# Reading side-chain changes in a minibinder against a Corynebacterium enzyme

The target is a putative molybdopterin biosynthesis enzyme from Corynebacterium.

Target sequence, possibly a single domain: MSGTDQHNNAAQRKSADTTQRKIADSRDDTAHRKSAKIVVVSDRIAGGERENTIGQDAAAILQEAGFSVTDLLVVPEGAEPIRKELERGIADGVTLLLTCGGTGLGPRNLTPEETLKVISTRLETVETQVLVEGLKNTPKASMSRGVIGLTSREPGGTLVVNASSSSGGMRDCLKVILAVWPSISGWIR

Starting binder sequence: PVLSQEQLLRMIAYYDDDGDVDPTLEEIEMLIRPQAEYLEAHPNDAEIREKYEKFKAQYEELKKQ

The two are predicted to dock like this:
Amino acid sequence: MSGTDQHNNAAQRKSADTTQRKIADSRDDTAHRKSAKIVVVSDRIAGGERENTIGQDAAAILQEAGFSVTDLLVVPEGAEPIRKELERGIADGVTLLLTCGGTGLGPRNLTPEETLKVISTRLETVETQVLVEGLKNTPKASMSRGVIGLTSREPGGTLVVNASSSSGGMRDCLKVILAVWPSISGWIR
Amino acid sequence: PVLSQEQLLRMIAYYDDDGDVDPTLEEIEMLIRPQAEYLEAHPNDAEIREKYEKFKAQYEELKKQ
Repeated sequence: MSGTDQHNNAAQRKSADTTQRKIADSRDDTAHRKSAKIVVVSDRIAGGERENTIGQDAAAILQEAGFSVTDLLVVPEGAEPIRKELERGIADGVTLLLTCGGTGLGPRNLTPEETLKVISTRLETVETQVLVEGLKNTPKASMSRGVIGLTSREPGGTLVVNASSSSGGMRDCLKVILAVWPSISGWIR
Repeated sequence: PVLSQEQLLRMIAYYDDDGDVDPTLEEIEMLIRPQAEYLEAHPNDAEIREKYEKFKAQYEELKKQ
């Protein structure tokens, strides 16, 4: 009955989050087309040792491409912090959920593993296209374990994209995602 | 020849990692050298100096391991 508006998930949960009202207003305008959430995964940024420059830059890129960035935050490494924000973004009905970080070999780099738990359709060839783009710039691109996939292939689905924590890697990833976005978005909005 | 500021920034964008994938000591040395050479010619470039000092600190930390 209520709450079945899967398309852009009505902004029904505005009471607990200080940015909620702004996000709700923006979502209605872009709910049909493009909304994005950005989660930066970094102990150092979450702990205040570094500024969230990569998240700000990713937001600017997505905004220039016409996305409404409805949420931008930082979480520490580990399974639970990222899983919580993945589930929250999906429940909020964002069309694109970008993570930056948590994709390496460190024991708390678990973003790909948590992403695999929330997607139903993995887009391995898009992941390969991101790898090809990154390899133009560094052989270390082969070390990223980023996952790209859809939570659903129907309206209300979310494209979840794991980018690396480097600004160059994030930019390579978004270049690919933005190029294929028109081919994906018609299925989930 | 000494790299431009733009060339340096493009180079280091792939190694500005907050702990997800650490560069090796050899990779950090490769990044440090052109920045040091640039800063010798441009000693007042605060943006490049900040990045250079970050990589130097990372280098010293990795050497302790």

Every structure and binding outcome here comes from prediction, and none has been measured.

## 1. Y to I at position 14

Changing Y to I at position 14, in the binder's first helix, is predicted to impair binding. In the starting design, our first incumbent, the tyrosine hydrogen-bonds to target N137 and rests against N137, T138 and G168. With isoleucine, the model cannot place the binder reliably. This shorter, branched side chain has neither ring nor hydroxyl, so it probably cannot reproduce those contacts. Y14 stays.

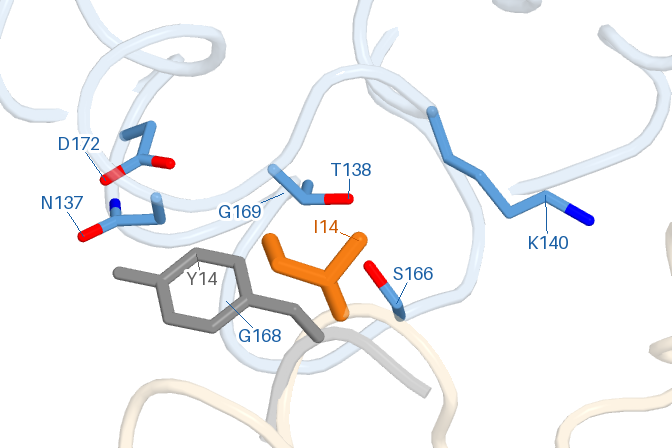
Y to I at position 14, with the old side chain in gray, the new one in orange, and target residues including N137, T138 and G168 in blue. In every panel, a dashed line is a polar contact in that particular model; only those that persist from model to model count as bonds in the text.

## 2. D to W at position 18 and D to R at position 20

With D to W at position 18 and D to R at position 20, computed binding goes down. Both sit in the loop after the binder's first helix. D18 forms a salt bridge with target R50 and touches I45, while binder D20 hydrogen-bonds to the backbone of target G102. The mutant has no dependable docking position. Trading two small acids for bulky residues, one of them positive, plausibly upsets both charge and fit, but the two effects cannot be separated. Neither mutation is kept.

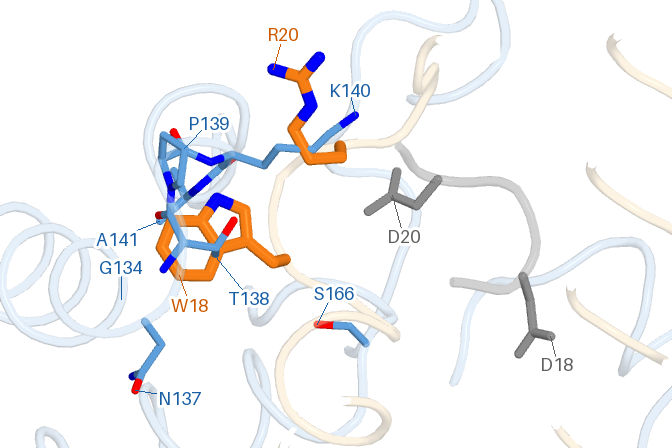
D to W at position 18 and D to R at position 20, laid onto the incumbent's pose, with target residues including N137, T138 and K140.

## 3. T to Y at position 24

The mutation T to Y at position 24 is predicted to be deleterious. This loop threonine has no lasting contact with the target, and the mutant's placement is uncertain, so contacts do not explain the result. One possibility is that threonine helps shape the turn into the binder's second helix. The incumbent stands.

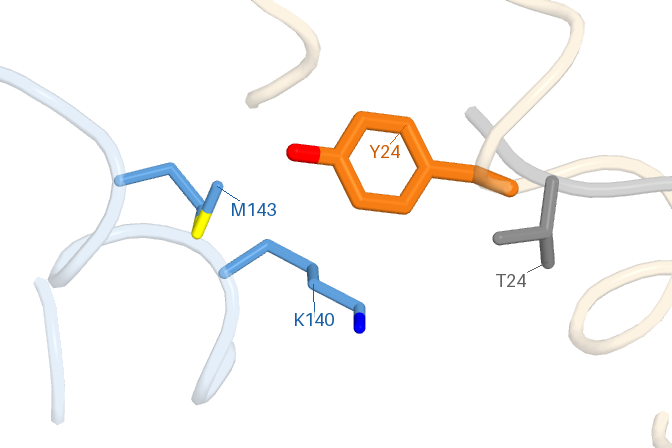
T to Y at position 24, shown with target K140 and M143.

## 4. Y to V at position 14

A mutant carrying Y to V at position 14 is less likely to bind, by the model. Where tyrosine lies against target N137, T138 and G168, valine yields no trustworthy arrangement. Valine and isoleucine both branch close to the backbone and lack tyrosine's reach, which suggests that a compact hydrophobic group is not enough here. Tyrosine is retained.

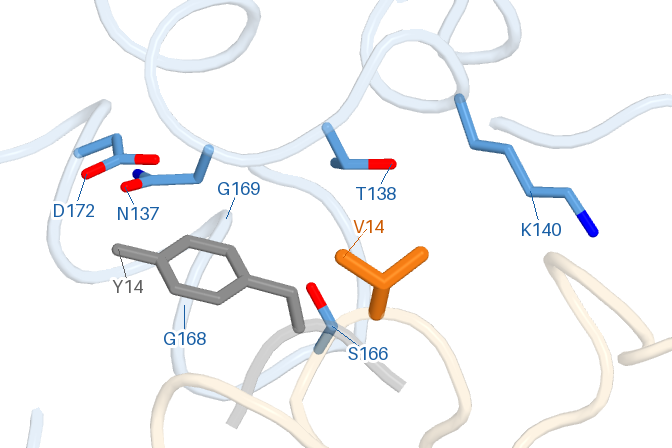
V in place of Y at position 14, with target residues including N137, T138 and G168.

## 5. P to L at position 23

The modelled interaction gets weaker with P to L at position 23. The proline sits in the binder's loop without consistently touching the target, and the leucine mutant cannot be docked with confidence. Contacts offer no explanation, although proline restricts the backbone and may hold the loop in a useful shape. The mutation is dropped.

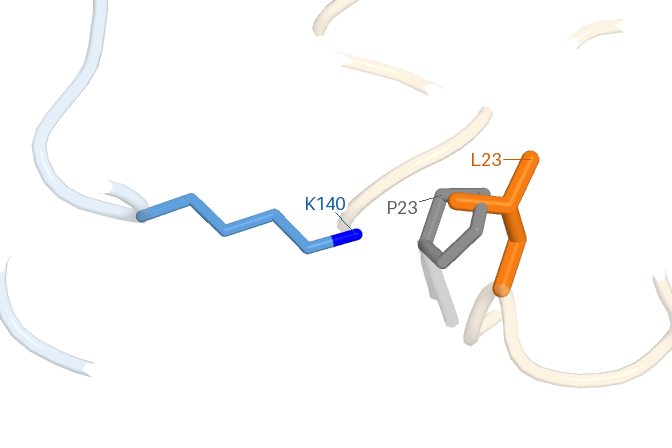
P to L at position 23, shown with target K140.

## 6. D to Y at position 16 and K to Q at position 54

Together, D to Y at position 16 and K to Q at position 54 are predicted to impair binding. In the binder's loop, D16 only grazes target S165, S166 and S167. Binder K54, in the third helix, makes no regular contact. The mutant's bound position is unresolved. A large ring might disturb the loop, but this pair cannot tell us which mutation is responsible. The starting design remains the incumbent.

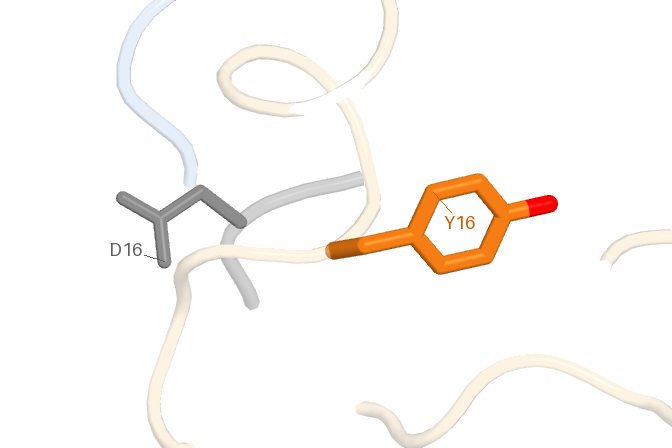
D to Y at position 16, with no target residue near enough to draw.

## 7. R to K at position 10 and G to F at position 19

Computed binding goes up sharply with R to K at position 10 and G to F at position 19. In the first helix, R10 has no stable partner, whereas K10 leans on target N137. In the loop, G19 merely brushes target E77. F19 instead settles among target V40, S42, I45, I54, C100, G101 and S165, and its backbone hydrogen-bonds to that of S165.

The binder also shifts. Its Y14 gains contact with target A141 and a hydrogen bond from its own backbone to target K140. Binder D17 now lies against target S167, while binder A13 loses a backbone hydrogen bond to that serine.

An aromatic ring filling a largely hydrophobic pocket is an attractive explanation, since glycine has no side chain to bury there. Still, neither mutation is tested alone, so the credit belongs to the pair. Both enter the new incumbent.

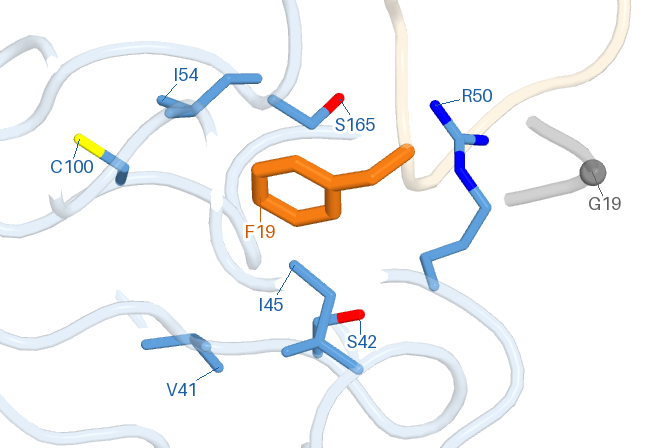
G to F at position 19, with the old binder laid onto the new pose and target residues including S42, I45, I54, C100 and S165.

## 8. K to Y at position 51

Switching K to Y at position 51 is predicted to be beneficial. Neither residue at this site in the binder's third helix keeps contact with the target, so the interface does not account for the gain. An indirect effect on the binder's fold is conceivable. Y51 joins K10 and F19 in the incumbent.

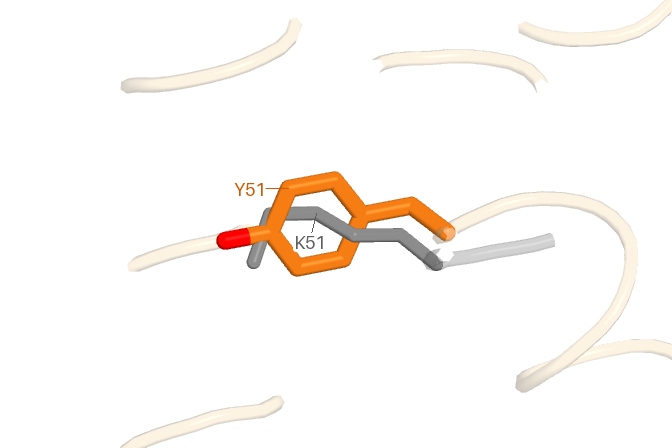
K to Y at position 51, with no target residue within drawing distance.

## 9. D to S at position 20

After D to S at position 20, the modelled interaction gets much weaker. In the incumbent, this loop aspartate lies close to target E77, so removing its negative charge might be expected to ease repulsion. Yet the serine mutant finds no convincing placement. That contact does not explain the loss, and aspartate may matter for the loop's own geometry. D20 stays.

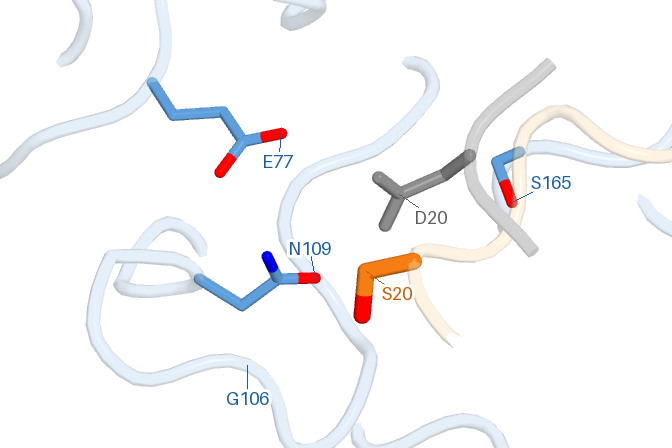
D to S at position 20, overlaid on the incumbent's pose, with target E77, G106, N109 and S165.

## 10. D to Q at position 20

The mutation D to Q at position 20 is predicted to be strongly deleterious. Glutamine also removes the like charge beside target E77, and again the complex is poorly defined. Since both a smaller and a longer neutral side chain fare badly, the position may need aspartate's particular combination of length and charge. The incumbent is unchanged.

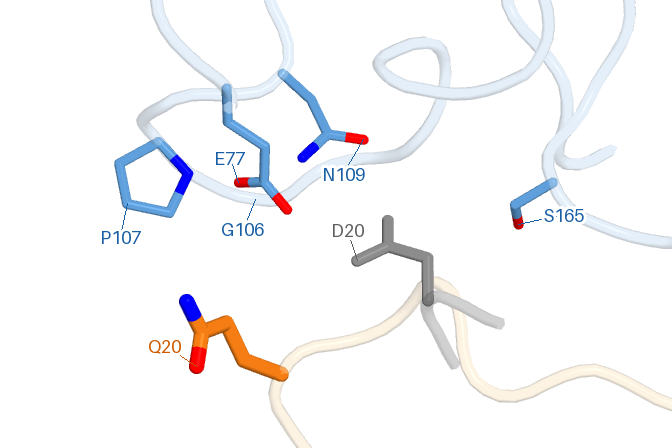
D to Q at position 20, overlaid on the incumbent's pose, with target residues including E77, N109 and S165.

## 11. Y to F at position 14 and D to L at position 16

Combining Y to F at position 14 with D to L at position 16 makes the design far less likely to bind, by the model. Y14 now nestles against target N137, T138, A141, G168, G169 and D172. It hydrogen-bonds to D172 and, through its backbone, to target K140. Binder D16 has no persistent contact.

The mutant cannot be positioned reliably. Phenylalanine keeps the ring but lacks the hydroxyl for bonding to D172, while leucine may alter the loop. Either could contribute, so this does not prove the hydroxyl essential. Both mutations are discarded.

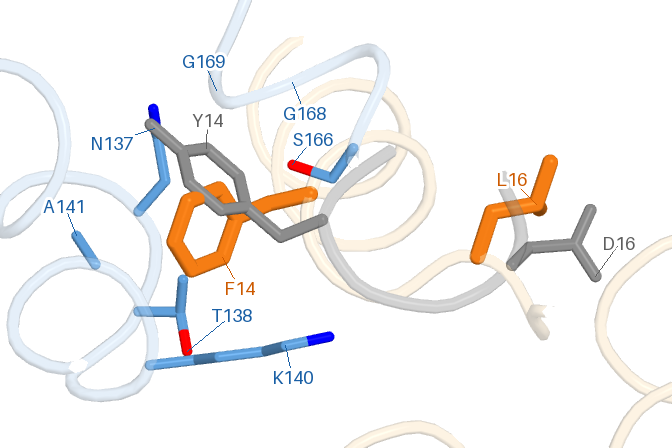
Y to F at position 14 and D to L at position 16, laid onto the incumbent's pose, with target residues including N137, T138, A141 and G168.

## 12. D to T at position 18

With D to T at position 18, computed binding goes down steeply. In the incumbent's shifted pose, D18 forms a salt bridge with target K140, hydrogen-bonds to S165 and sits against S165 and S166. Threonine leaves the docking uncertain. It can form hydrogen bonds but has no charge to pair with lysine, a likely reason for the drop. D18 is kept.

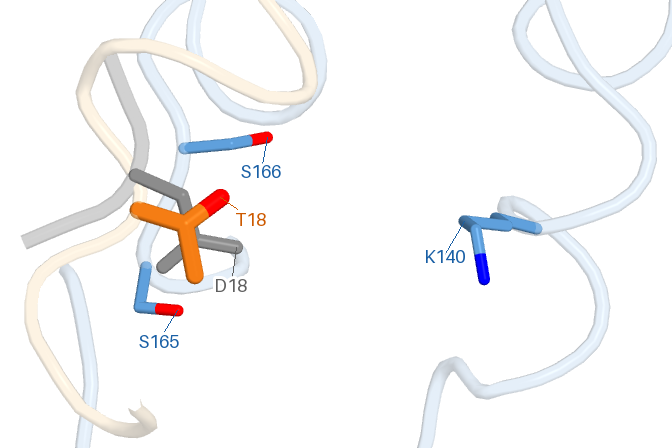
D to T at position 18, with target K140, S165 and S166.

## 13. A to Q at position 13 and Y to Q at position 15

The pair A to Q at position 13 and Y to Q at position 15 is predicted to impair binding severely. Both lie in the first helix. A13 shares a backbone-to-backbone hydrogen bond with target G168, while binder Y15 hydrogen-bonds to target T138 and lies along T138 and K140. No reliable complex emerges for the mutant. Glutamine might crowd the close backbone approach at 13, fail to replace the ring at 15, or both. Neither is carried forward.

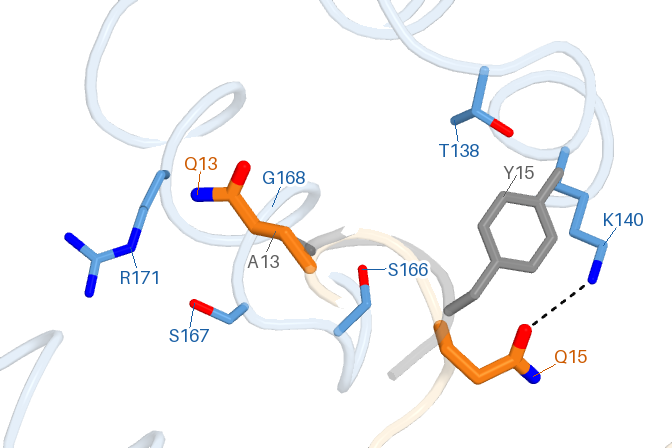
A to Q at position 13 and Y to Q at position 15, with target residues including T138, K140, S167 and G168.

## 14. D to P at position 22

The modelled interaction gets weaker on changing D to P at position 22. The loop aspartate forms a salt bridge with target R44, whereas proline holds no contact with the target. Binder D20 gains a contact with target S165, but apparently too little to offset the lost charge pair or the constraint proline puts on the backbone. The incumbent keeps D22.

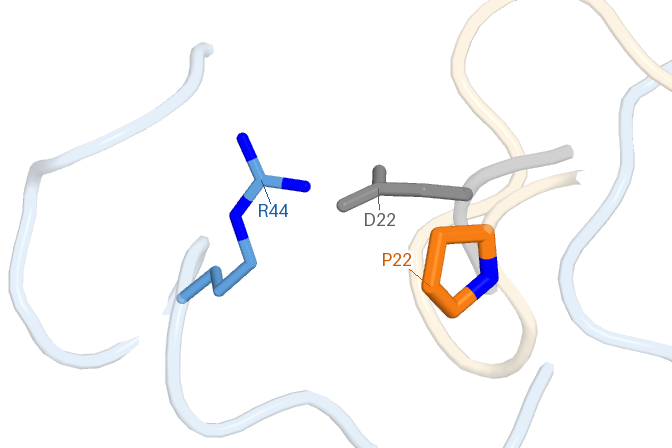
D to P at position 22, shown with target R44.

## 15. V to N at position 21

Changing V to N at position 21 is predicted to improve binding. Valine only skims target K140, and asparagine makes similarly faint contact with K140 and S165. The clearer changes are elsewhere in the loop. Binder D20 gains a hydrogen bond to the backbone of target G102 and comes to rest against S165. Meanwhile, binder D17 loses its backbone-to-backbone bond with target S167, and binder F19 loses a backbone hydrogen bond to target R44.

Asparagine tolerates backbone shapes that valine disfavors, so it may let the loop seat its neighbors better. N21 is adopted.

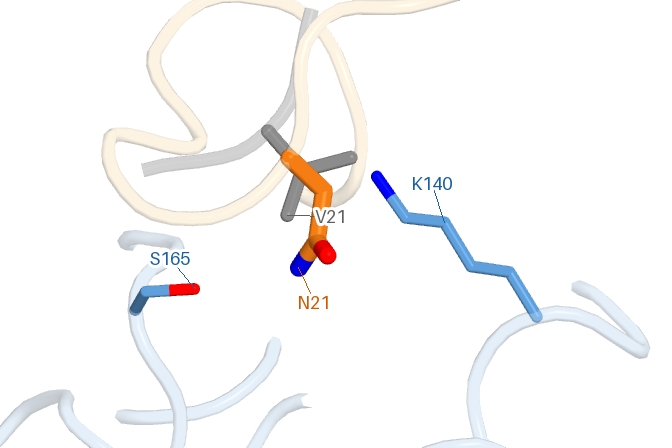
V to N at position 21, with target K140 and S165.

## The resulting design

The best design overall carries R to K at position 10, G to F at position 19, V to N at position 21 and K to Y at position 51. Its computed binding is far stronger than that of the start, and its interface is predicted with confidence.

Final binder sequence: PVLSQEQLLKMIAYYDDDFDNDPTLEEIEMLIRPQAEYLEAHPNDAEIREYYEKFKAQYEELKKQ

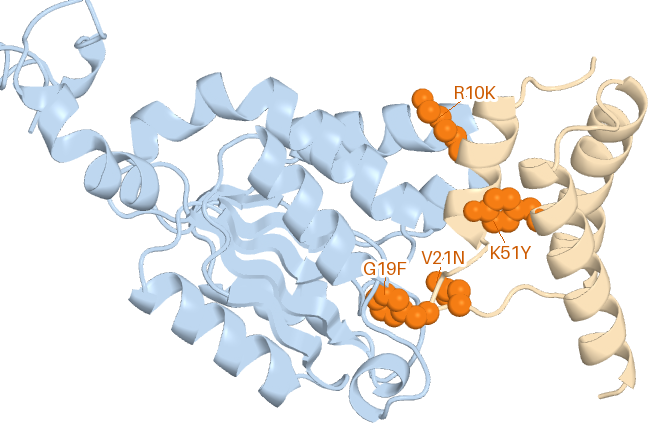
The whole final complex, with the target in pale blue, the binder in pale orange, and side chains that differ from the start as orange spheres.

## What this target wants from a binder

The predictions favor an interface built from the binder's first helix and the loop after it. On the helix, they favor tyrosine at 14, reaching across target N137, T138 and A141 and bonding to D172. Small A13 beside target G168 and aromatic Y15 against target T138 and K140 also appear worth keeping, though they were only changed together.

In the loop, the favored pattern is an aromatic residue flanked by acids. F19, introduced together with K10, fills the pocket lined by target V40, I45 and I54. Binder D18 pairs with target K140, and binder D22 with target R44. Binder D17 hydrogen-bonds to target S167, and binder D20 to target G102, T103 and S165. Asparagine at 21 and tyrosine at 51 seem to help indirectly.

The predictions argue against branched aliphatic residues at 14 and against giving up the aspartates at 18, 20 or 22, even where a like charge sits nearby. They also disfavor leucine for P23 and tyrosine for T24, which may support the loop without steadily touching the target.